# Side-chain replacements in a minibinder against HscB

## The covered surface

The binder covers a helical surface of the chaperone protein HscB from Candidatus Enterovibrio escacola. Leucine, valine, alanine and aromatic side chains make up much of this surface, with polar and charged residues along its margins.

Target sequence: MISLKGLELCDEQQMMTDHEFLLQQMELRKELEEIAESDEPNLLLFDFEKKTNSIHKELLSELADAFDDACYVAAATLVSKLKFLVKLKQEIERIEDRLLD

Starting binder, 79 residues: SSWNDNEEIKKALEKQLKKIEKKIDDDDDDEDDDDDPVDQLIDFLFDIIQILKASKKGDPDIRKLLKKALKLLKKLLSS

Predicted complex (target, then binder):
Amino acid sequence: MISLKGLELCDEQQMMTDHEFLLQQMELRKELEEIAESDEPNLLLFDFEKKTNSIHKELLSELADAFDDACYVAAATLVSKLKFLVKLKQEIERIEDRLLD
Amino acid sequence: SSWNDNEEIKKALEKQLKKIEKKIDDDDDDEDDDDDPVDQLIDFLFDIIQILKASKKGDPDIRKLLKKALKLLKKLLSS
């Protein structure tokens, strides 16, 4: 009874969170561009990194749950989302390197 | 379904994960984007998930590799 319902919800959640995630990524990248051009980029970037690290941890927790439930369709979506965040983290690091000089 | 193909896939995945682990252990902190172990772990996770989706049976050995890769990724992203 329990596991069959979990699999069905897993697929529906996957569809909805993809759209919300893409919007979130667009907002994060706009924010990062504004931070890089701001008057106090180091301070704002520190707070931005805390936000993105929190999103990372949440995605990793969701991914672990998807693996435990054998929800591989959801897991594939979560890994694709994680790839976007890793690329964002790499961009943050590039900006940090430029700002330190 | 061929047992030989499944074992070849498992061996390739094990070898790939060991390569990524070695890059982490080599203390290679270079700024080489193509060799970033975080990116390689993400690509590895995606590939292994696609294999598990296709198999529908969820090979327990492949699932163990998945969990190991996830654990490594969590460790790298936490530091």

In the starting model, binder helix 2 runs from target V86 and K83, past V79 and A76, to Y72. Binder helix 3 lies alongside it, over target L60, L63, A64 and F67. All structures and outcomes here come from computational prediction, and none is a laboratory measurement. Each design is made from the current lead, initially the starting binder, and compared with it. All replacements are in the binder.

## Helix 2 and its flanking loops

The G58→P variant's predicted affinity stays level with that of the current lead. Binder G58, in the loop after helix 2, has no persistent contact with the target, and proline only grazes target Y72. Binder F46 also picks up target A76. Proline restricts the backbone far more than glycine does, but the loop appears to tolerate it without benefit, and G58 stays.

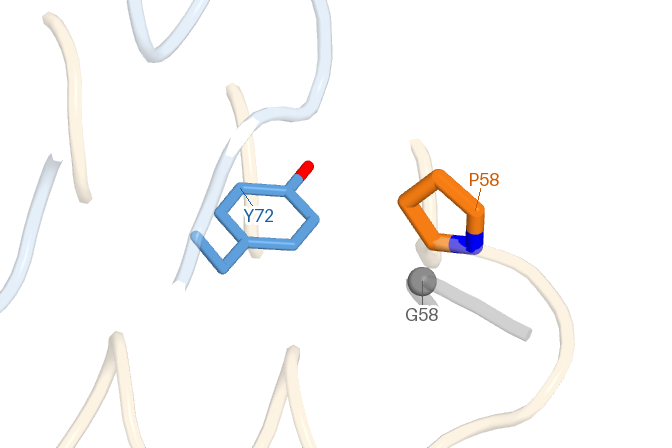
G58→P is shown near target Y72, with the old side chain in gray, the new one in orange and target residues in blue. Each close-up shows one of several predicted models, with close polar atoms joined by dashes; the text goes by what most predictions agree on, which may be fewer bonds.

The V38→F variant is set against the current lead, and its modelled binding is superior. Valine, near the start of helix 2, rests on target V86, whereas phenylalanine reaches both V86 and K89. The larger ring plausibly covers more nonpolar surface at this end of the site. Further along, binder I42, F46 and L52 gain target V79, A76 and F67, respectively, while binder D43 loses its salt bridge to target K83 and binder I49 leaves target Y72. This design becomes the current lead.

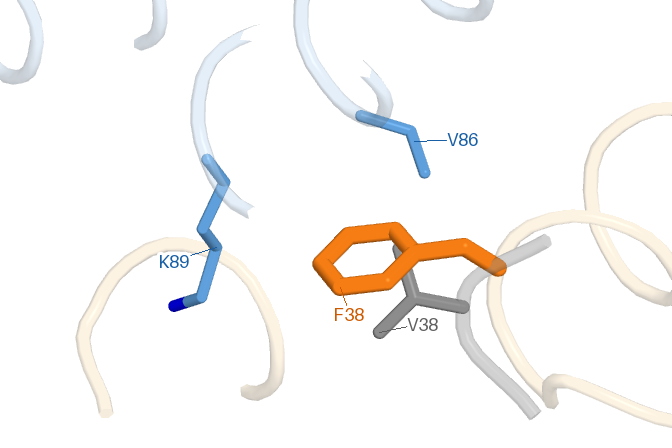
V38→F is shown with target V86 and K89.

Carrying D35→F, the binder is expected to attach with about equal firmness. Position 35 lies in the acidic loop before helix 2, and neither residue makes a lasting contact there. An aromatic ring has little to offer without a surface to rest on, and the replacement is not kept.

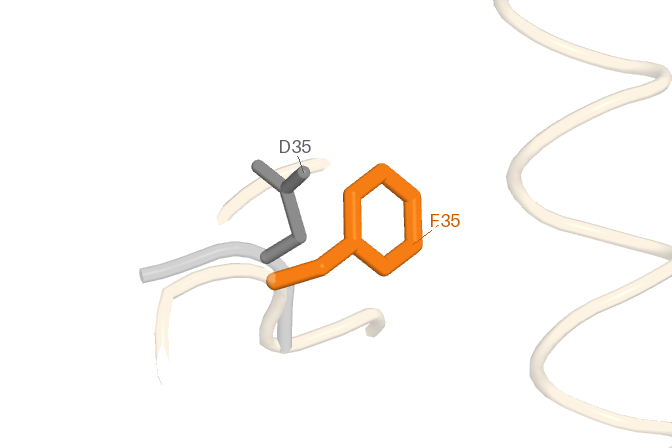
D35→F is shown with no target residue close enough to draw.

With K53→I, predicted affinity sinks below that of the current lead. Binder K53, toward the far end of helix 2, lies against target Y72, and isoleucine touches both Y72 and V73. Binder I49 regains Y72, but binder F38 loses target K89 and binder L52 loses target F67. Lysine may suit this edge because its carbon chain can lie on the ring while its charge stays in water. The extra local contact from isoleucine does not bring a better design, so K53 stays.

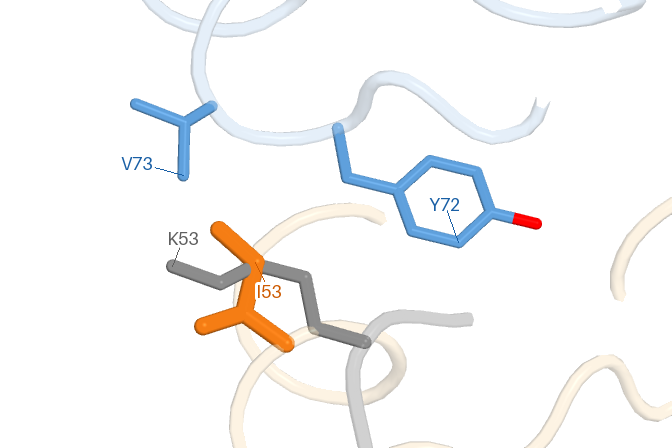
K53→I is shown with target Y72 and V73.

## Helix 3 opposite target F67

Compared with the current lead, the L66→G variant shows superior binding in the prediction. Binder L66 sits against target F67, which glycine hardly reaches. However, binder I48 now meets F67, binder I49 returns to target Y72, and the salt bridge from binder D43 to target K83 is restored. Binder F38 loses target K89, and binder I42 and L45 lose target V79.

Glycine usually destabilizes a helix, so this is not a substitution to generalize from. One reading is that removing the leucine lets helix 2 settle differently around target F67. The design becomes the current lead, with F38 and G66.

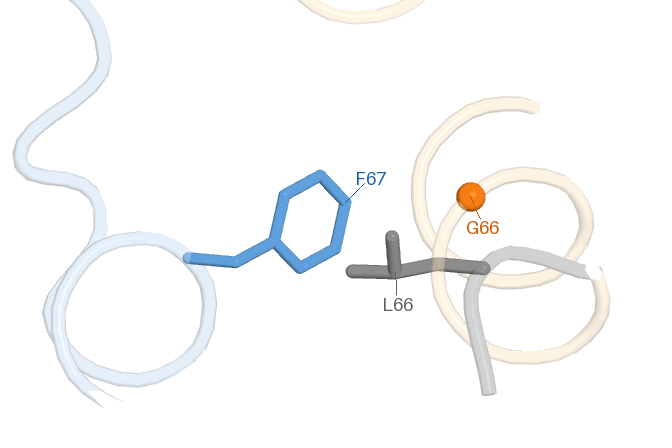
L66→G is shown with target F67.

With R63→D, the binder is predicted to attach less firmly. Binder R63 forms hydrogen bonds to target Y72 and to the backbone of target F67. Aspartate keeps only the bond to Y72, although binder L45 gains target F67 and binder I49 gains target V79. The short carboxylate cannot donate a hydrogen bond to a backbone carbonyl as arginine can, and it brings negative charge near target D68. Either effect could explain the decline, and R63 is retained.

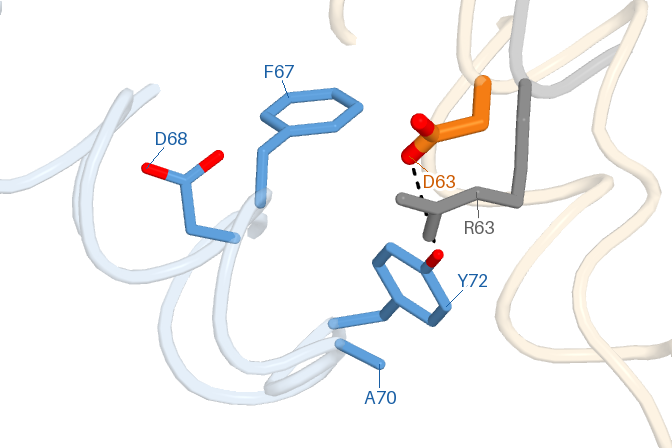
R63→D is shown with target F67, D68, A70 and Y72.

## The acidic loop and the edges of the site

Introduced into the lead that now contains G66, D35→F leaves predicted affinity about level. Position 35 again has no stable contact before or after the change. Binder F38 recovers target K89 without an accompanying improvement, which suggests that this contact matters little by itself. The lead is unchanged.

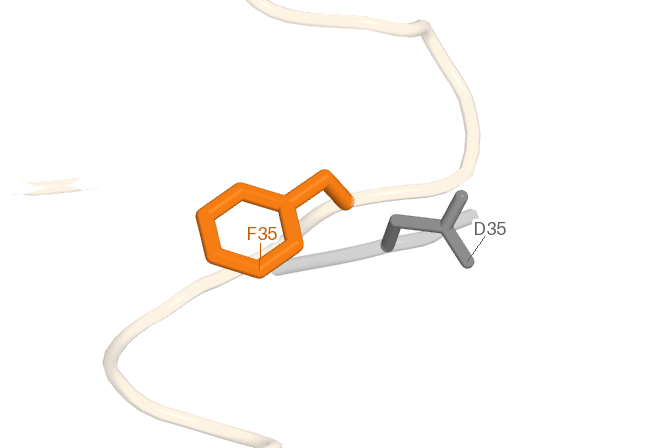
D35→F is shown, with no target residue near enough to appear.

The E31→K variant's modelled binding is indistinguishable from that of the current lead. This replacement reverses a charge in the same loop, but neither glutamate nor lysine engages the target consistently. A single charge so far from the contact surface appears to have little influence, and E31 stays.

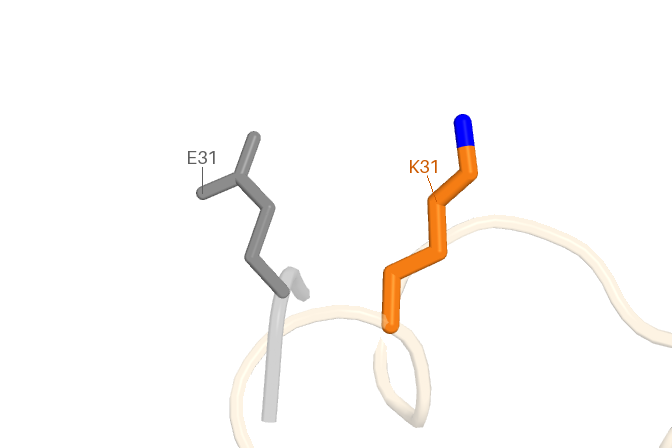
E31→K is shown with the old binder laid onto the new pose and no target residue close enough to draw.

Carrying L52→M, the binder is expected to hold the target about as firmly as before. Leucine on helix 2 contacts target F67 and Y72, while the more flexible methionine contacts only Y72. Binder R63 meanwhile settles against F67 and gains a hydrogen bond to the backbone of target D68. These shifts may offset each other, and the lead keeps L52.

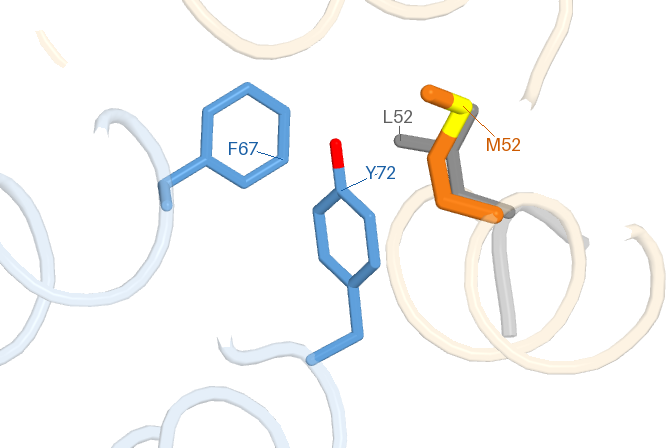
L52→M is shown with target F67 and Y72.

For L77→N, computed affinity remains close to that of the current lead. Binder L77, at the end of helix 3, lies on target H56 and L60, and asparagine keeps only L60. Tolerance of a polar amide suggests that this end of the helix contributes little through hydrophobic burial. The replacement is not carried forward.

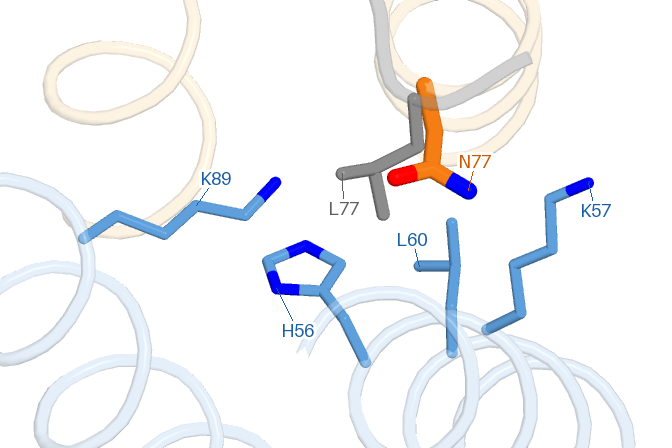
L77→N is shown with target H56, K57, L60 and K89.

## Helix 1 and the central contact surface

A design combining D5→K, D25→N, D39→E and I42→L is set against the current lead, and its predicted binding is superior. Positions 5 and 25, in helix 1, make no regular target contact in either form, although both replacements make the binder less negative. On helix 2, D39 forms a salt bridge with target K83, whereas the longer E39 pairs with target K87. Binder I42 contacts target L82 and K83, and leucine adds V79. Binder L45 also gains target L63 and F67, and binder F46 gains target A76.

Leucine branches further from the backbone than isoleucine and may seat helix 2 more closely, while glutamate may let the binder use both target lysines. No design isolates any of these changes, so the gain belongs to the set. All four enter the current lead.

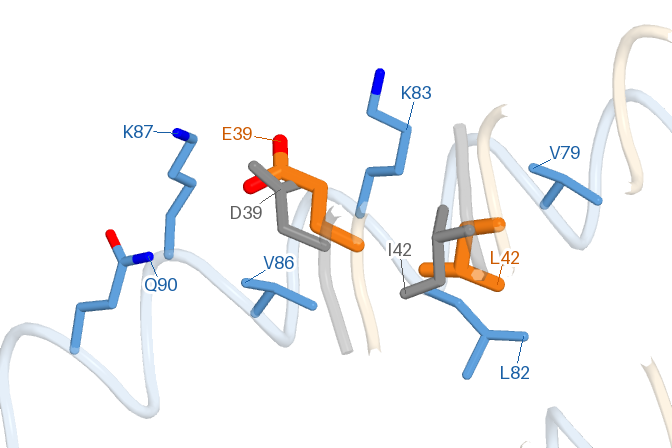
I42→L and D39→E are shown with target V79, L82, K83, V86, K87 and Q90.

With L70→P, the binder is predicted to attach less firmly. Binder L70, in the middle of helix 3, spans target L63, A64 and F67, but proline reaches only A64. Binder R63 loses its hydrogen bond to the target F67 backbone, and binder K67 loses a salt bridge to target D68. Proline removes much of the nonpolar reach and lacks the amide hydrogen needed within a helix, so lost packing and local distortion may both contribute. L70 stays.

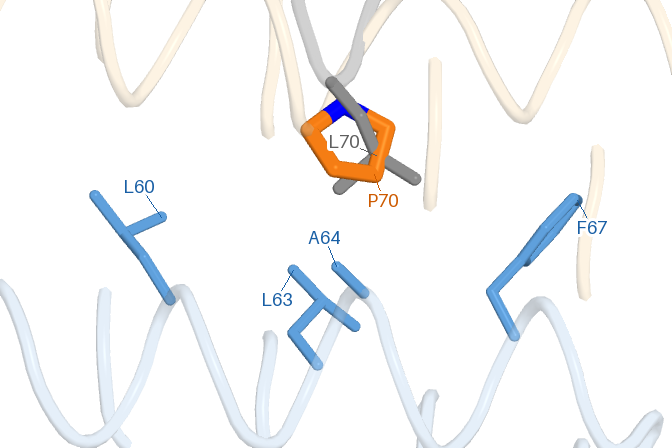
L70→P is shown with target L60, L63, A64 and F67.

With F46→A, I49→A, K53→I and R63→K together, predicted affinity falls below that of the current lead. Binder F46 covers target A76 and V79, while alanine only brushes V79. Binder I49 contacts target F67, Y72, A75 and A76, while alanine retains just A76. I53 again adds target V73 to Y72, and K63 merely skims Y72, without the hydrogen bonds of arginine. Binder L45 also loses target L63, and binder L52 and K67 lose their packing on target F67.

The alanines probably leave the nonpolar center underfilled. However, K53→I is already unfavorable alone and position 63 changes too, so the decline cannot be assigned to one replacement. None is kept.

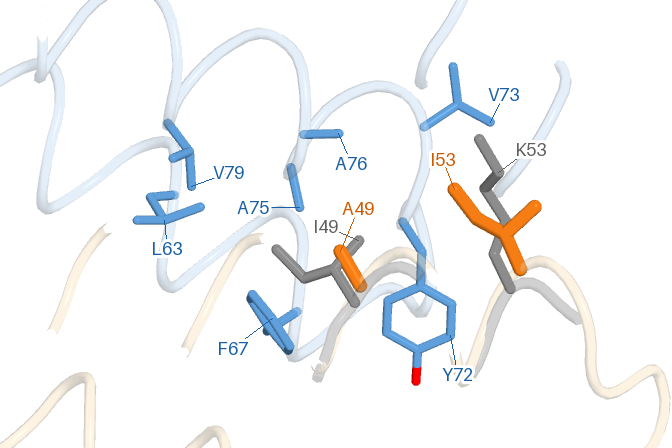
I49→A and K53→I are shown with target L63, F67, Y72, V73, A75, A76 and V79.

## The periphery and the start of helix 2

Tested in the lead that contains E39 and L42, D35→F gives modelled binding indistinguishable from that lead. The changes to the neighboring helix do not bring position 35 into sustained contact, whichever residue it holds. D35 stays.

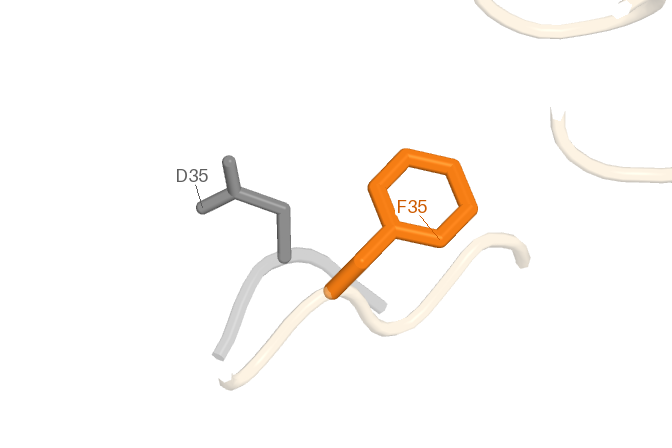
D35→F is shown with no target residue within drawing range.

Carrying L77→S, the binder is expected to attach with similar firmness. In this lead, L77 rests on target H56, K57 and L60, whereas serine makes only glancing contact with H56 and L60. As with asparagine, the result suggests that these contacts at the helix tip are dispensable. The lead keeps leucine.

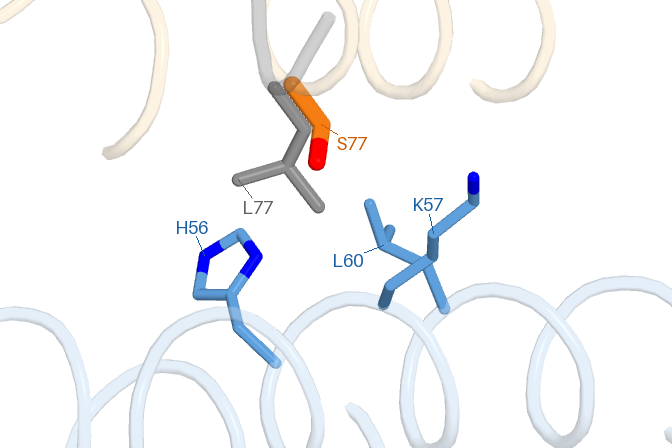
L77→S is shown with target H56, K57 and L60.

The E39→W variant's predicted affinity stays level with that of the current lead. Glutamate's salt bridge to target K87 gives way to tryptophan packing against target K83, V86 and K87. An indole ring can lie along the carbon chains of lysines, which may compensate for the lost charge pair. E39 is retained.

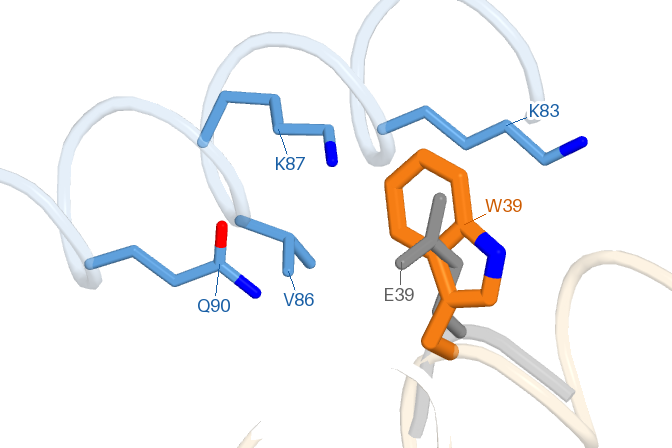
E39→W is shown with target K83, V86, K87 and Q90.

Set against the current lead, the L42→W variant shows far inferior binding in the prediction. Leucine contacts target V79, L82 and K83, while tryptophan keeps L82 and K83 but trades V79 for V86. Binder L45 loses target L63 and F67, and binder L77 loses target K57. These more distant losses suggest that the bulky ring props the binder away from a surface that accommodates leucine or isoleucine. L42 stays.

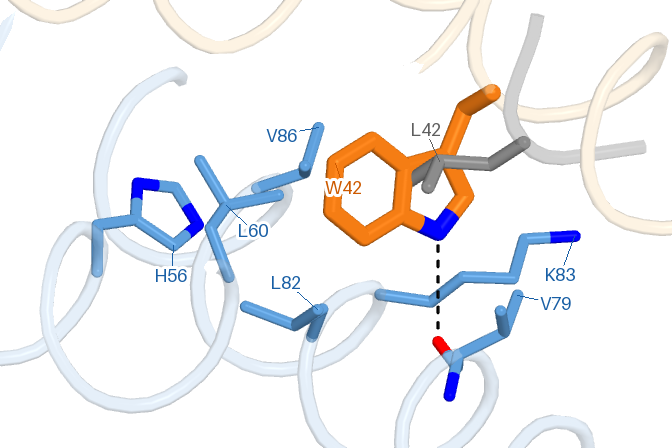
L42→W is shown with target H56, L60, V79, L82, K83 and V86.

## The resulting complex

The best design overall carries D5→K, D25→N, V38→F, D39→E, I42→L and L66→G. Its predicted binding is far better than that of the starting binder, and its interface is modelled with confidence.

Final binder: SSWNKNEEIKKALEKQLKKIEKKINDDDDDEDDDDDPFEQLLDFLFDIIQILKASKKGDPDIRKLGKKALKLLKKLLSS

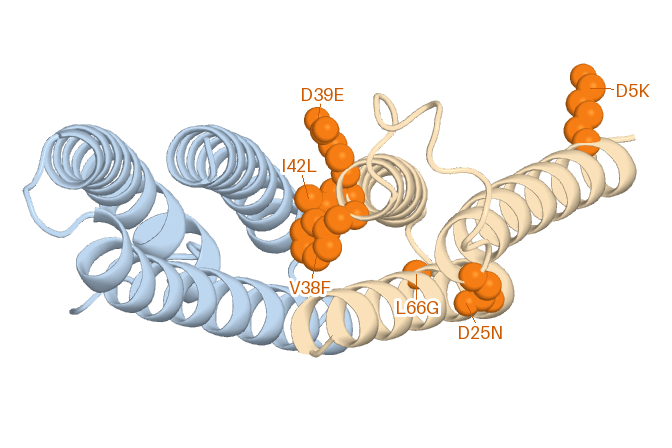
The whole final complex is shown with the target in pale blue, the binder in pale orange and side chains that differ from the start as orange spheres.

## What this surface wants from a binder

The predictions favor a continuous nonpolar face on helix 2. Binder L42, L45, F46, I48, I49 and L52 cover the strip from target L82 and V79 to F67 and Y72, although their individual contributions are mostly untested. Size preferences depend on position. Phenylalanine is favored over valine at binder position 38, against target V86, whereas position 42 suits a medium aliphatic side chain and strongly disfavors tryptophan. Methionine is tolerated at position 52.

On helix 3, the predictions favor leucine at position 70, over target L63, A64 and F67, and glycine rather than leucine at position 66. Around target Y72 they favor binder R63, with its hydrogen bonds, and K53. Binder D43, E39 and K67 supply salt bridges to target K83, K87 and D68, respectively, though tryptophan does about as well at position 39.

The changes to avoid are proline at binder position 70, aspartate at 63, isoleucine at 53, tryptophan at 42, and the combined replacement that trims F46 and I49 to alanine. The replacements tried at loop positions 31, 35 and 58 and at the helix tip, position 77, make little difference to predicted binding.